Antibody Fv substitutions against an Hsp20/alpha crystallin family protein

The target was an Hsp20/alpha crystallin family protein from unclassified Halobacteriales.

Target sequence, possibly a single domain (residues unprefixed below): MTDGGAEAVDVHEYDDEIRVVADVPGTSRDRIDVRCDGRAVAIRADRDGPPFVARVDLPAYVDDGSGELQFNNGVLEVTFDRDTDPANIGFH

Starting Fv (heavy chain H: and light chain L:, each numbered sequentially): VH: EVQLVESGGGLIQPGGSLRLSCAASGLTITDGSMSWVRQAPGKGLEWVSVIKHNGNTLYADSVKGRFTISRDNSKNTLYLQMNSLRAEDTAVYYCARHLVYIDSWGQGTLVTVSS VL: DIQMTQSPSSLSASVGDRVTITCQASQDIRHYLNWYQQKPGKAPKLLIYDADVLHTGVPSRFSGSGSGTDFTFTISSLQPEDIATYYCQQDDSYPLTFGQGTRLEIK

This is the structural model for those sequences.
Amino acid sequence: MTDGGAEAVDVHEYDDEIRVVADVPGTSRDRIDVRCDGRAVAIRADRDGPPFVARVDLPAYVDDGSGELQFNNGVLEVTFDRDTDPANIGFH
Amino acid sequence: EVQLVESGGGLIQPGGSLRLSCAASGLTITDGSMSWVRQAPGKGLEWVSVIKHNGNTLYADSVKGRFTISRDNSKNTLYLQMNSLRAEDTAVYYCARHLVYIDSWGQGTLVTVSS
Amino acid sequence: DIQMTQSPSSLSASVGDRVTITCQASQDIRHYLNWYQQKPGKAPKLLIYDADVLHTGVPSRFSGSGSGTDFTFTISSLQPEDIATYYCQQDDSYPLTFGQGTRLEIK
């Protein structure tokens, strides 16, 4: 069963950056994978039971090479600079 | 409803040129990346080129220097300029939209390169 | 370049059968593997992305599994409309590469 309830993913738009925030309990940073293609973000986190999986459209273009990932107390936060520079698929 | 419609295919002699177009509706071609993927008759799929949301491009080695991917954002249209065509370029050419992964394909347009 | 090898190249099965197709990558691609269905004369259609995530609107009889280099695509109970060629594809790195395809027929 891959749908045990919707995981909340919040997107916060600021003048200089876009911030994506998700509650992903039951995992660790090394089991989280984030990909960005300039205007969409895909998140996968492996954990006991079903993986957390989300694809989120961003409200603005970002420099996906600028992504910074923090994971504390089960909360994932990924921050991107607003820009159109080329992006890498996936980062760790 | 998302639609990708390719056009511009046809029969051409080796060494010739063609320009393919892909008109998009129901999506904006700059929201992610756009690719061309081809399929030779009776064969599998081969990625050809991508243009990313920011305009940066990549090419398969087999077409580098001969093909140019481009777009006209005001017309929401993707292009593939194919020069110095060879018999091995004979294929159905699909345009494809990426939102992180390819999730939409056009119907394809056939390019036949033959004497 | 990452080579993708599918097995088998073709198969025949009866309606209601469980069908399994495998895909092997020449190097570790994590979960970055997609499965497409292509019916004759039609464009490919995304079924599964990230190895095991069902694309919106795809029937639940389709599933995927695996990570690293070895991946499996399964149809739990084959239906007549599932006649098609199936492709795996990696999107870990450019150039994007596809398996050679598996042609599925009803016997």

All structures and effects described here were predicted by a model, and none was checked by experiment.

The first mutant combined L:Y32→R, L:D50→E and L:D91→R. L:Y32 had hydrogen-bonded to D33 and rested against R35, both aspartates had formed salt bridges with R35, and L:D50 had a backbone hydrogen bond to R44. The set was predicted to impair binding severely, so the starting Fv remained the working design. The mutant could not be placed reliably on the target. Surrounding R35 with new arginines probably turned attraction into repulsion, though no substitution was tested alone.

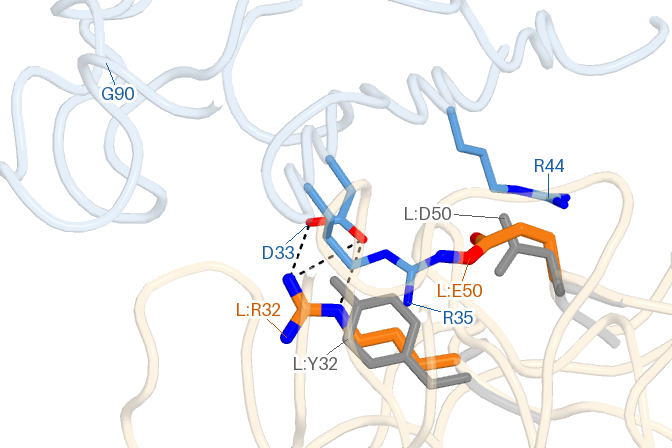
L:Y32→R and L:D50→E near D33, R35 and R44, with old side chains gray, new ones orange and target residues blue. In every panel, a dashed line is a polar contact in that particular model; the discussion ignores those that don't recur across predictions.

Next came H:T30→I, H:Y101→G and L:R30→L. H:T30 had only grazed Y61, H:Y101 had lain against R55 and hydrogen-bonded to it, and L:R30 had formed a salt bridge with D33. These too were predicted to impair binding greatly, and were dropped. No dependable pose emerged, but losing an aromatic contact and a charge pair together was a plausible cause.

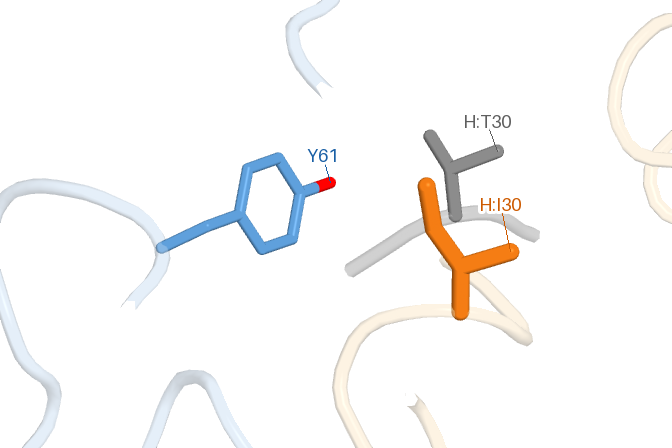
H:T30→I beside Y61.

H:V100→A shortened a CDR-H3 side chain that had sat against R35, A40 and A42. It was predicted to impair binding, and valine stayed. The model found no convincing arrangement for the complex. Alanine was probably too short to cover the nonpolar patch formed by the target's own alanines.

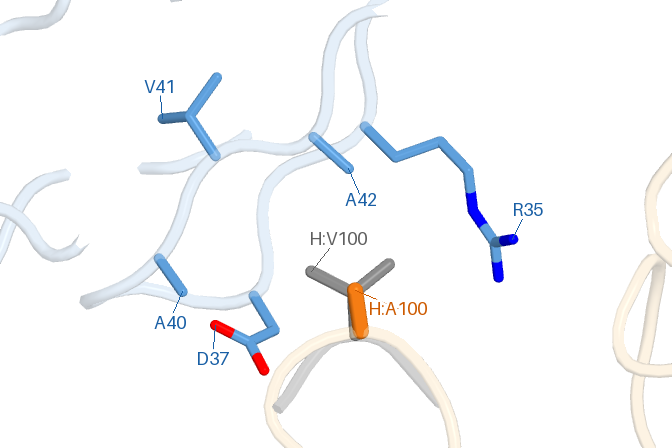
H:V100→A with R35, A40, V41 and A42.

H:L99→Y changed the neighboring residue, which had touched A40 and R55 and made a backbone hydrogen bond to R55. The substitution was predicted to improve binding and entered the working design. Tyrosine preserved those contacts and also reached D57, packing against it and forming a hydrogen bond. A longer side chain ending in a hydroxyl appeared to suit this spot, where nonpolar surface met an acidic strand residue.

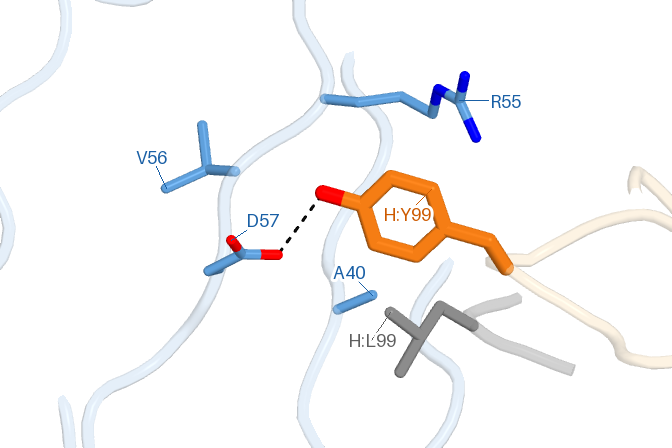
H:L99→Y with A40, R55 and D57.

On that background, H:S33→W, H:Y101→F and H:D103→P were made together. H:S33 had hydrogen-bonded to D37, H:Y101 had leaned on R55, and H:D103 had formed a salt bridge with R55. The combination was predicted to improve binding, and all three were carried forward with H:Y99.

H:W33 lay against D37 and hydrogen-bonded to its backbone, H:F101 moved onto R35, C36 and D37, and H:P103 made no lasting contact. H:H53 also engaged D37, and the backbone hydrogen bond to R55 passed from H:Y99 to H:V100. H:Y99 left A40, and H:D31 lost a backbone bond to R39. Closer packing around D37 may have outweighed the lost salt bridge, but the credit could not be divided among the substitutions.

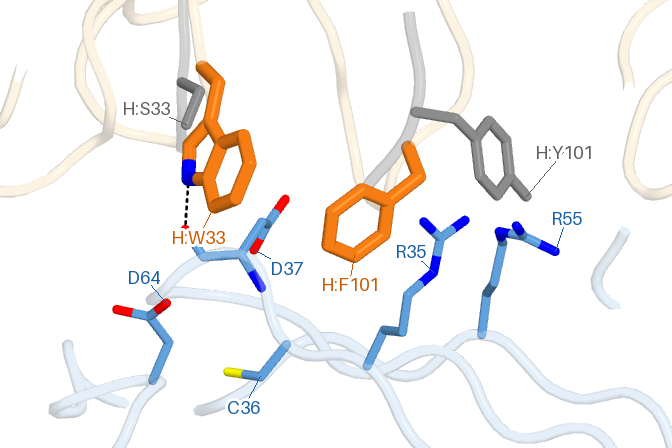
H:Y101→F and H:S33→W with R35, C36, D37 and R55.

The following mutant carried H:V100→F, H:F101→Y and the framework substitution L:Y49→W. H:V100 had nestled against A40, V41, A42 and R55, with backbone hydrogen bonds to D37 and R55. H:F101 had covered R35 through D37, and L:Y49 had touched R55. Binding was predicted to be strongly impaired, and the mutant was set aside. H:F100 took over the R35 to D37 stretch, H:Y101 hydrogen-bonded to R55, and L:W49 met the target's V53. The bulkier residue at H:100 may have displaced its neighbors, since H:Y99 also lost its bond to D57. New salt bridges from L:D50 evidently did not compensate.

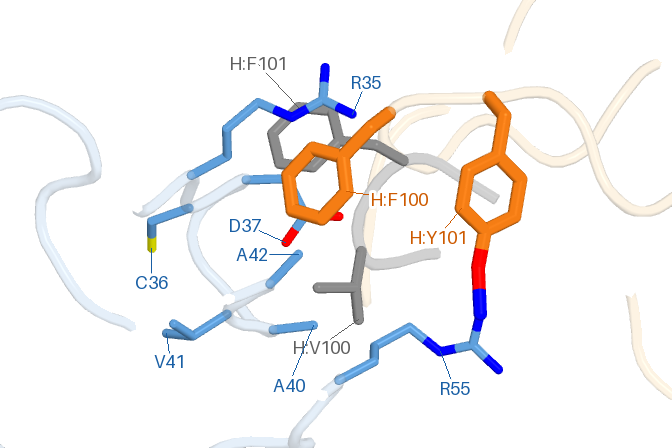
H:V100→F and H:F101→Y near R35, D37, A42 and R55, with the old binder laid onto the new pose.

H:I102→L altered a CDR-H3 residue resting on R55. Predicted binding was essentially unchanged, so isoleucine was retained. Leucine touched R55 as well, and small packing gains at H:Y99 seemed to offset losses at H:V100 and H:F101.

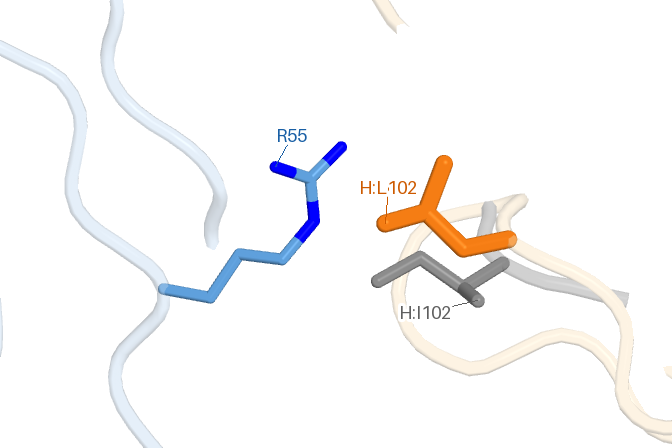
H:I102→L beside R55.

H:Y99→L, H:F101→Y and H:P103→D restored the starting CDR-H3 while keeping H:W33. H:Y99 had bonded to D57, H:F101 had covered R35 through D37, and H:P103 had no steady partner. The reversion was predicted to impair binding markedly and was discarded. The pose shifted, with all three restored residues turning to R55 and H:V100 losing both its contact with V41 and its backbone bond to R55. This suggested that H:W33 could not sustain the earlier gains without the altered loop.

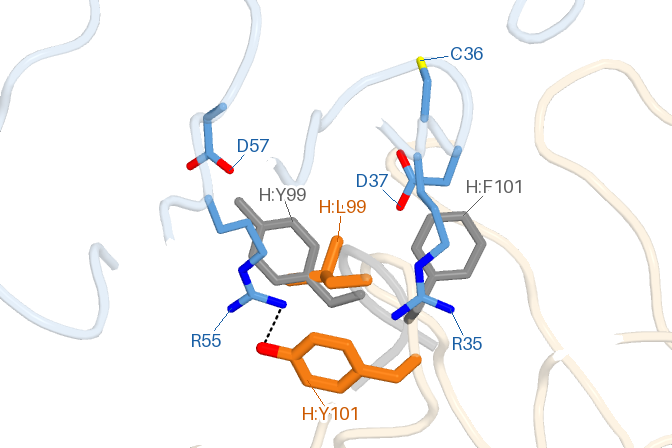
H:F101→Y and H:Y99→L with R35, D37, R55 and D57.

In CDR-H1, H:D31→G removed a side chain that had formed a salt bridge with R39 and a hydrogen bond with Y61. It was predicted to leave binding about the same, and was not adopted. Glycine only brushed D37, R39 and Y61. The lost interactions may have been worth little, as often happens when water competes for polar groups.

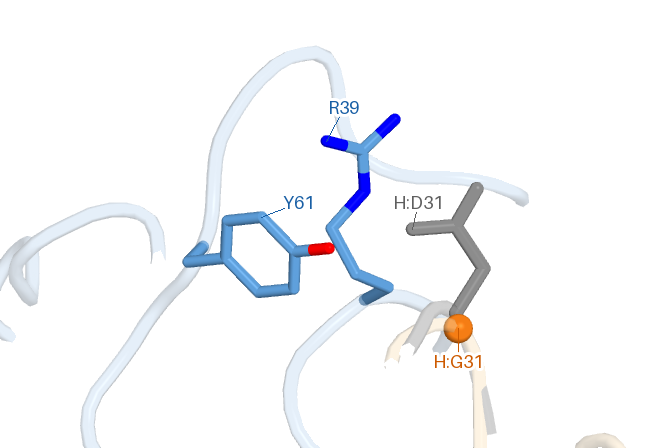
H:D31→G with R39 and Y61.

H:N54→D added a charge in CDR-H2, where asparagine had made glancing contact with D64 and I89. No appreciable change in binding was predicted, and asparagine stayed. The aspartate sat near the similarly charged D64, perhaps with enough room or solvent to soften the repulsion.

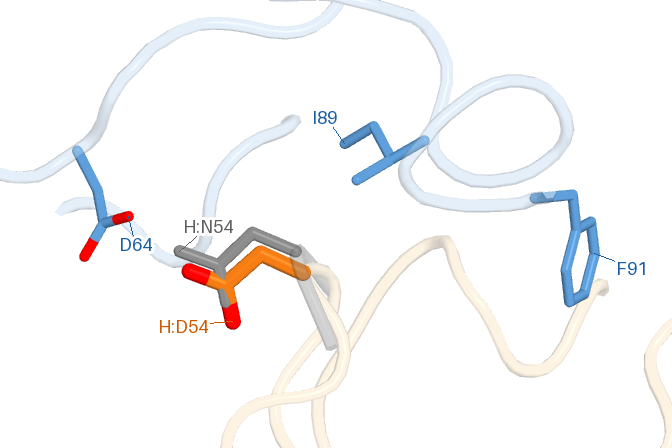
H:N54→D with D64, I89 and F91.

H:T30→I was then tried alone, replacing a threonine that now hydrogen-bonded to Y61 and touched P86. Predicted binding held level, and the working design stood. Isoleucine kept the P86 contact without the hydrogen bond, which therefore looked dispensable. This hinted that H:Y101→G or L:R30→L had caused the second mutant's decline, although the background differed.

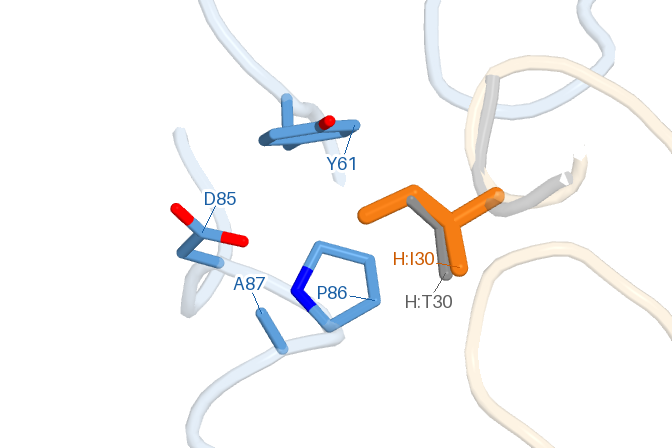
H:T30→I with Y61 and P86.

H:I102→V trimmed the isoleucine lying against R55. The substitution was predicted neither to improve nor to impair binding, and was left out. Valine still reached R55, so, as with leucine, the exact aliphatic shape seemed unimportant.

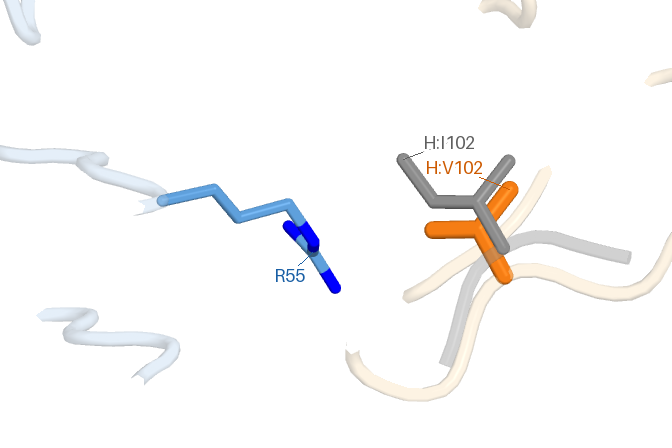
H:I102→V beside R55.

H:H53→Y replaced a CDR-H2 histidine that had contacted D37, G38 and D64, hydrogen-bonding to D64 and the backbone of D37. Binding was predicted to stay much as before, and histidine was kept. Tyrosine held similar packing, bonded to D64 and the backbone of V62, and reached P86. It gave up the bond to D37, however, and H:T30 lost touch with P86, so the changes probably amounted to an even trade.

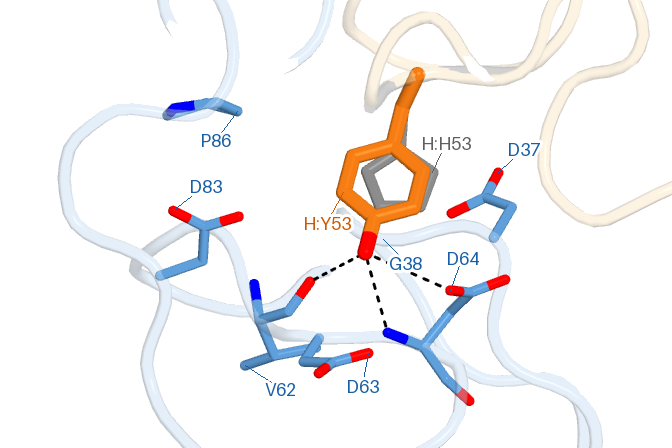
H:H53→Y with D37, G38, V62, D64 and P86.

H:V100→E put a carboxylate where valine had packed against A40, V41, A42 and R55. The model predicted that it would impair binding sharply, and it was rejected. Glutamate held on to R55 but lost the nonpolar patch and the backbone bond to D37, ending up near D57. A charged group was probably costly to bury on that patch, and its alternative position brought it close to a like charge.

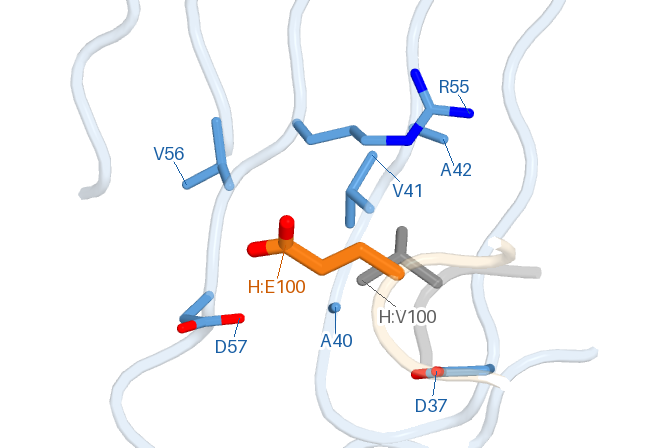
H:V100→E with A40, V41, A42, R55 and D57.

H:F101→W enlarged the ring that had covered R35, C36 and D37. This was predicted to impair binding, so phenylalanine remained. Tryptophan settled on A40 instead, while H:V100 picked up C36 and D37. The indole apparently did not fit the surface that had accommodated the smaller ring.

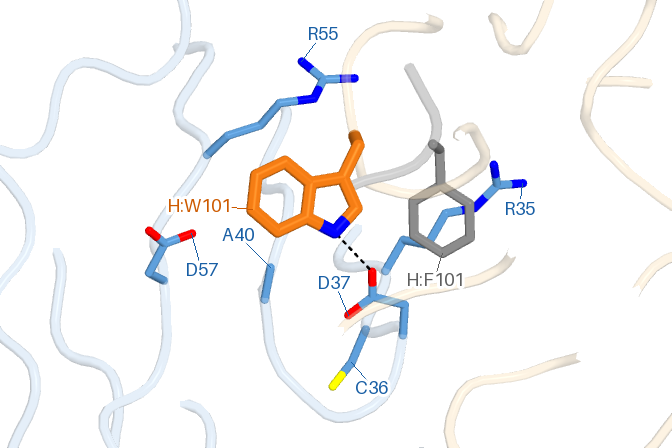
H:F101→W with R35, C36, D37 and A40.

Another mutant joined H:D31→Q, H:F101→R and L:D91→Y. H:D31 had paired with R39 and Y61, H:F101 had lain along R35 through D37, and L:D91 had held R35 by a salt bridge and a backbone hydrogen bond. Together they were predicted to impair binding heavily, and none was kept. H:R101 formed salt bridges with D37 and D57 and touched A40, while H:Q31 and L:Y91 merely packed against the old partners. H:Y99 lost its bond to D57, and H:V100 its bond to D37. The new charge pairs seemingly could not replace what was lost, though the cause was not isolated.

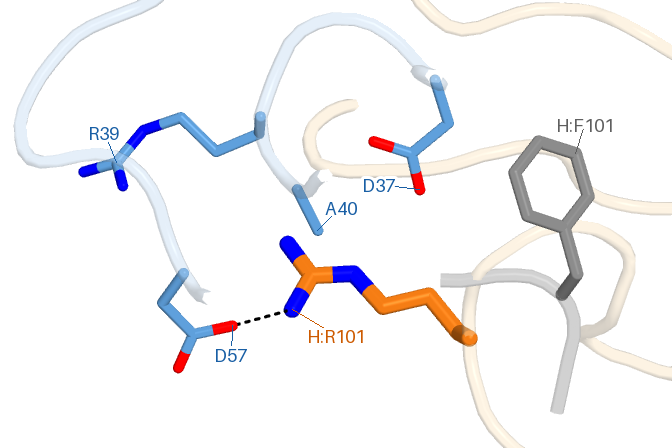
H:F101→R near D37, A40 and D57, with the old binder laid onto the new pose.

H:D31→R, H:N54→D and L:R30→K were also combined. H:D31 had engaged R39 and Y61, H:N54 had skimmed D64 and I89, and L:R30 had paired with D33. The mutant was predicted to impair binding severely and was dropped. No trustworthy pose was obtained. Because H:D31→G and H:N54→D had each been tolerated, repulsion between H:R31 and R39 was a reasonable suspect, but an effect of the lysine could not be excluded.

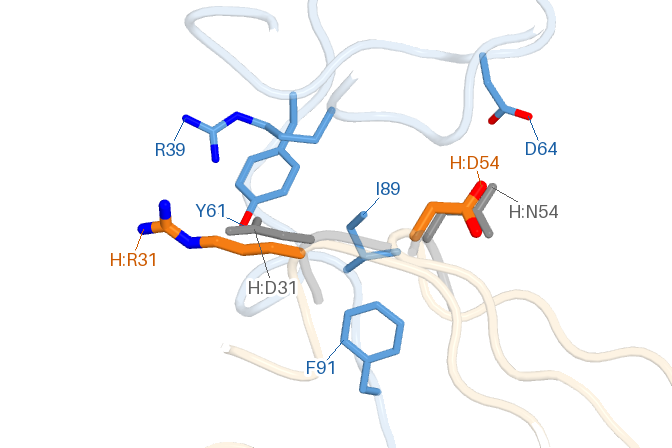
H:D31→R and H:N54→D near R39, Y61 and D64, with the mutant laid onto the earlier design's pose.

The best design overall carried H:S33→W, H:L99→Y, H:Y101→F and H:D103→P. Together these were predicted to improve binding greatly over the starting Fv, with moderate confidence in the modelled interface.

Final sequence: VH: EVQLVESGGGLIQPGGSLRLSCAASGLTITDGWMSWVRQAPGKGLEWVSVIKHNGNTLYADSVKGRFTISRDNSKNTLYLQMNSLRAEDTAVYYCARHYVFIPSWGQGTLVTVSS VL: DIQMTQSPSSLSASVGDRVTITCQASQDIRHYLNWYQQKPGKAPKLLIYDADVLHTGVPSRFSGSGSGTDFTFTISSLQPEDIATYYCQQDDSYPLTFGQGTRLEIK

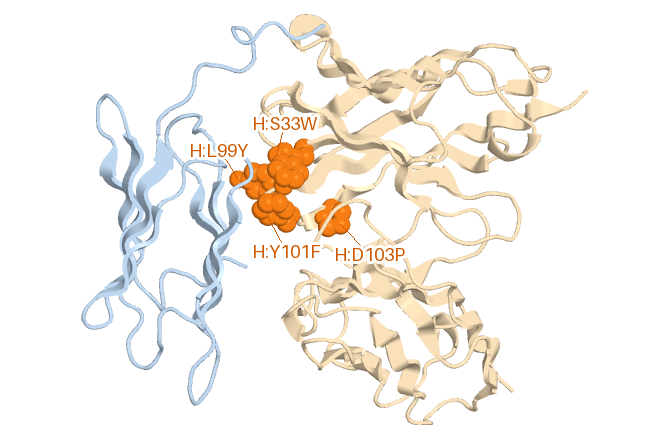
The final complex, with the target pale blue, the binder pale orange and side chains that differ from the start as orange spheres.

The predictions favored an interface built around CDR-H3, lying across the target from R35 to A42 and reaching R55 and D57. Single substitutions gave the clearest preferences: tyrosine at H:99 to hydrogen-bond with D57, a compact nonpolar valine at H:100 for the A40 to A42 patch, and phenylalanine over tryptophan at H:101 for R35 through D37. Tryptophan at H:33, against D37, and proline at H:103 were favored only as part of a group. The light chain supplied complementary charges, with L:R30 facing D33 and L:D91, L:D52 and L:D50 facing R35, R44 and R55, although none was tested separately. Positions H:30, H:31, H:53, H:54 and H:102 tolerated the single substitutions tried without any predicted gain.

The predictions disfavored shrinking H:V100 or making it acidic, enlarging H:F101, and restoring the starting CDR-H3. On the weaker evidence of combined mutants, they also argued against an aromatic residue at H:100, a return to tyrosine at H:101, and positive charges facing R35 or R39.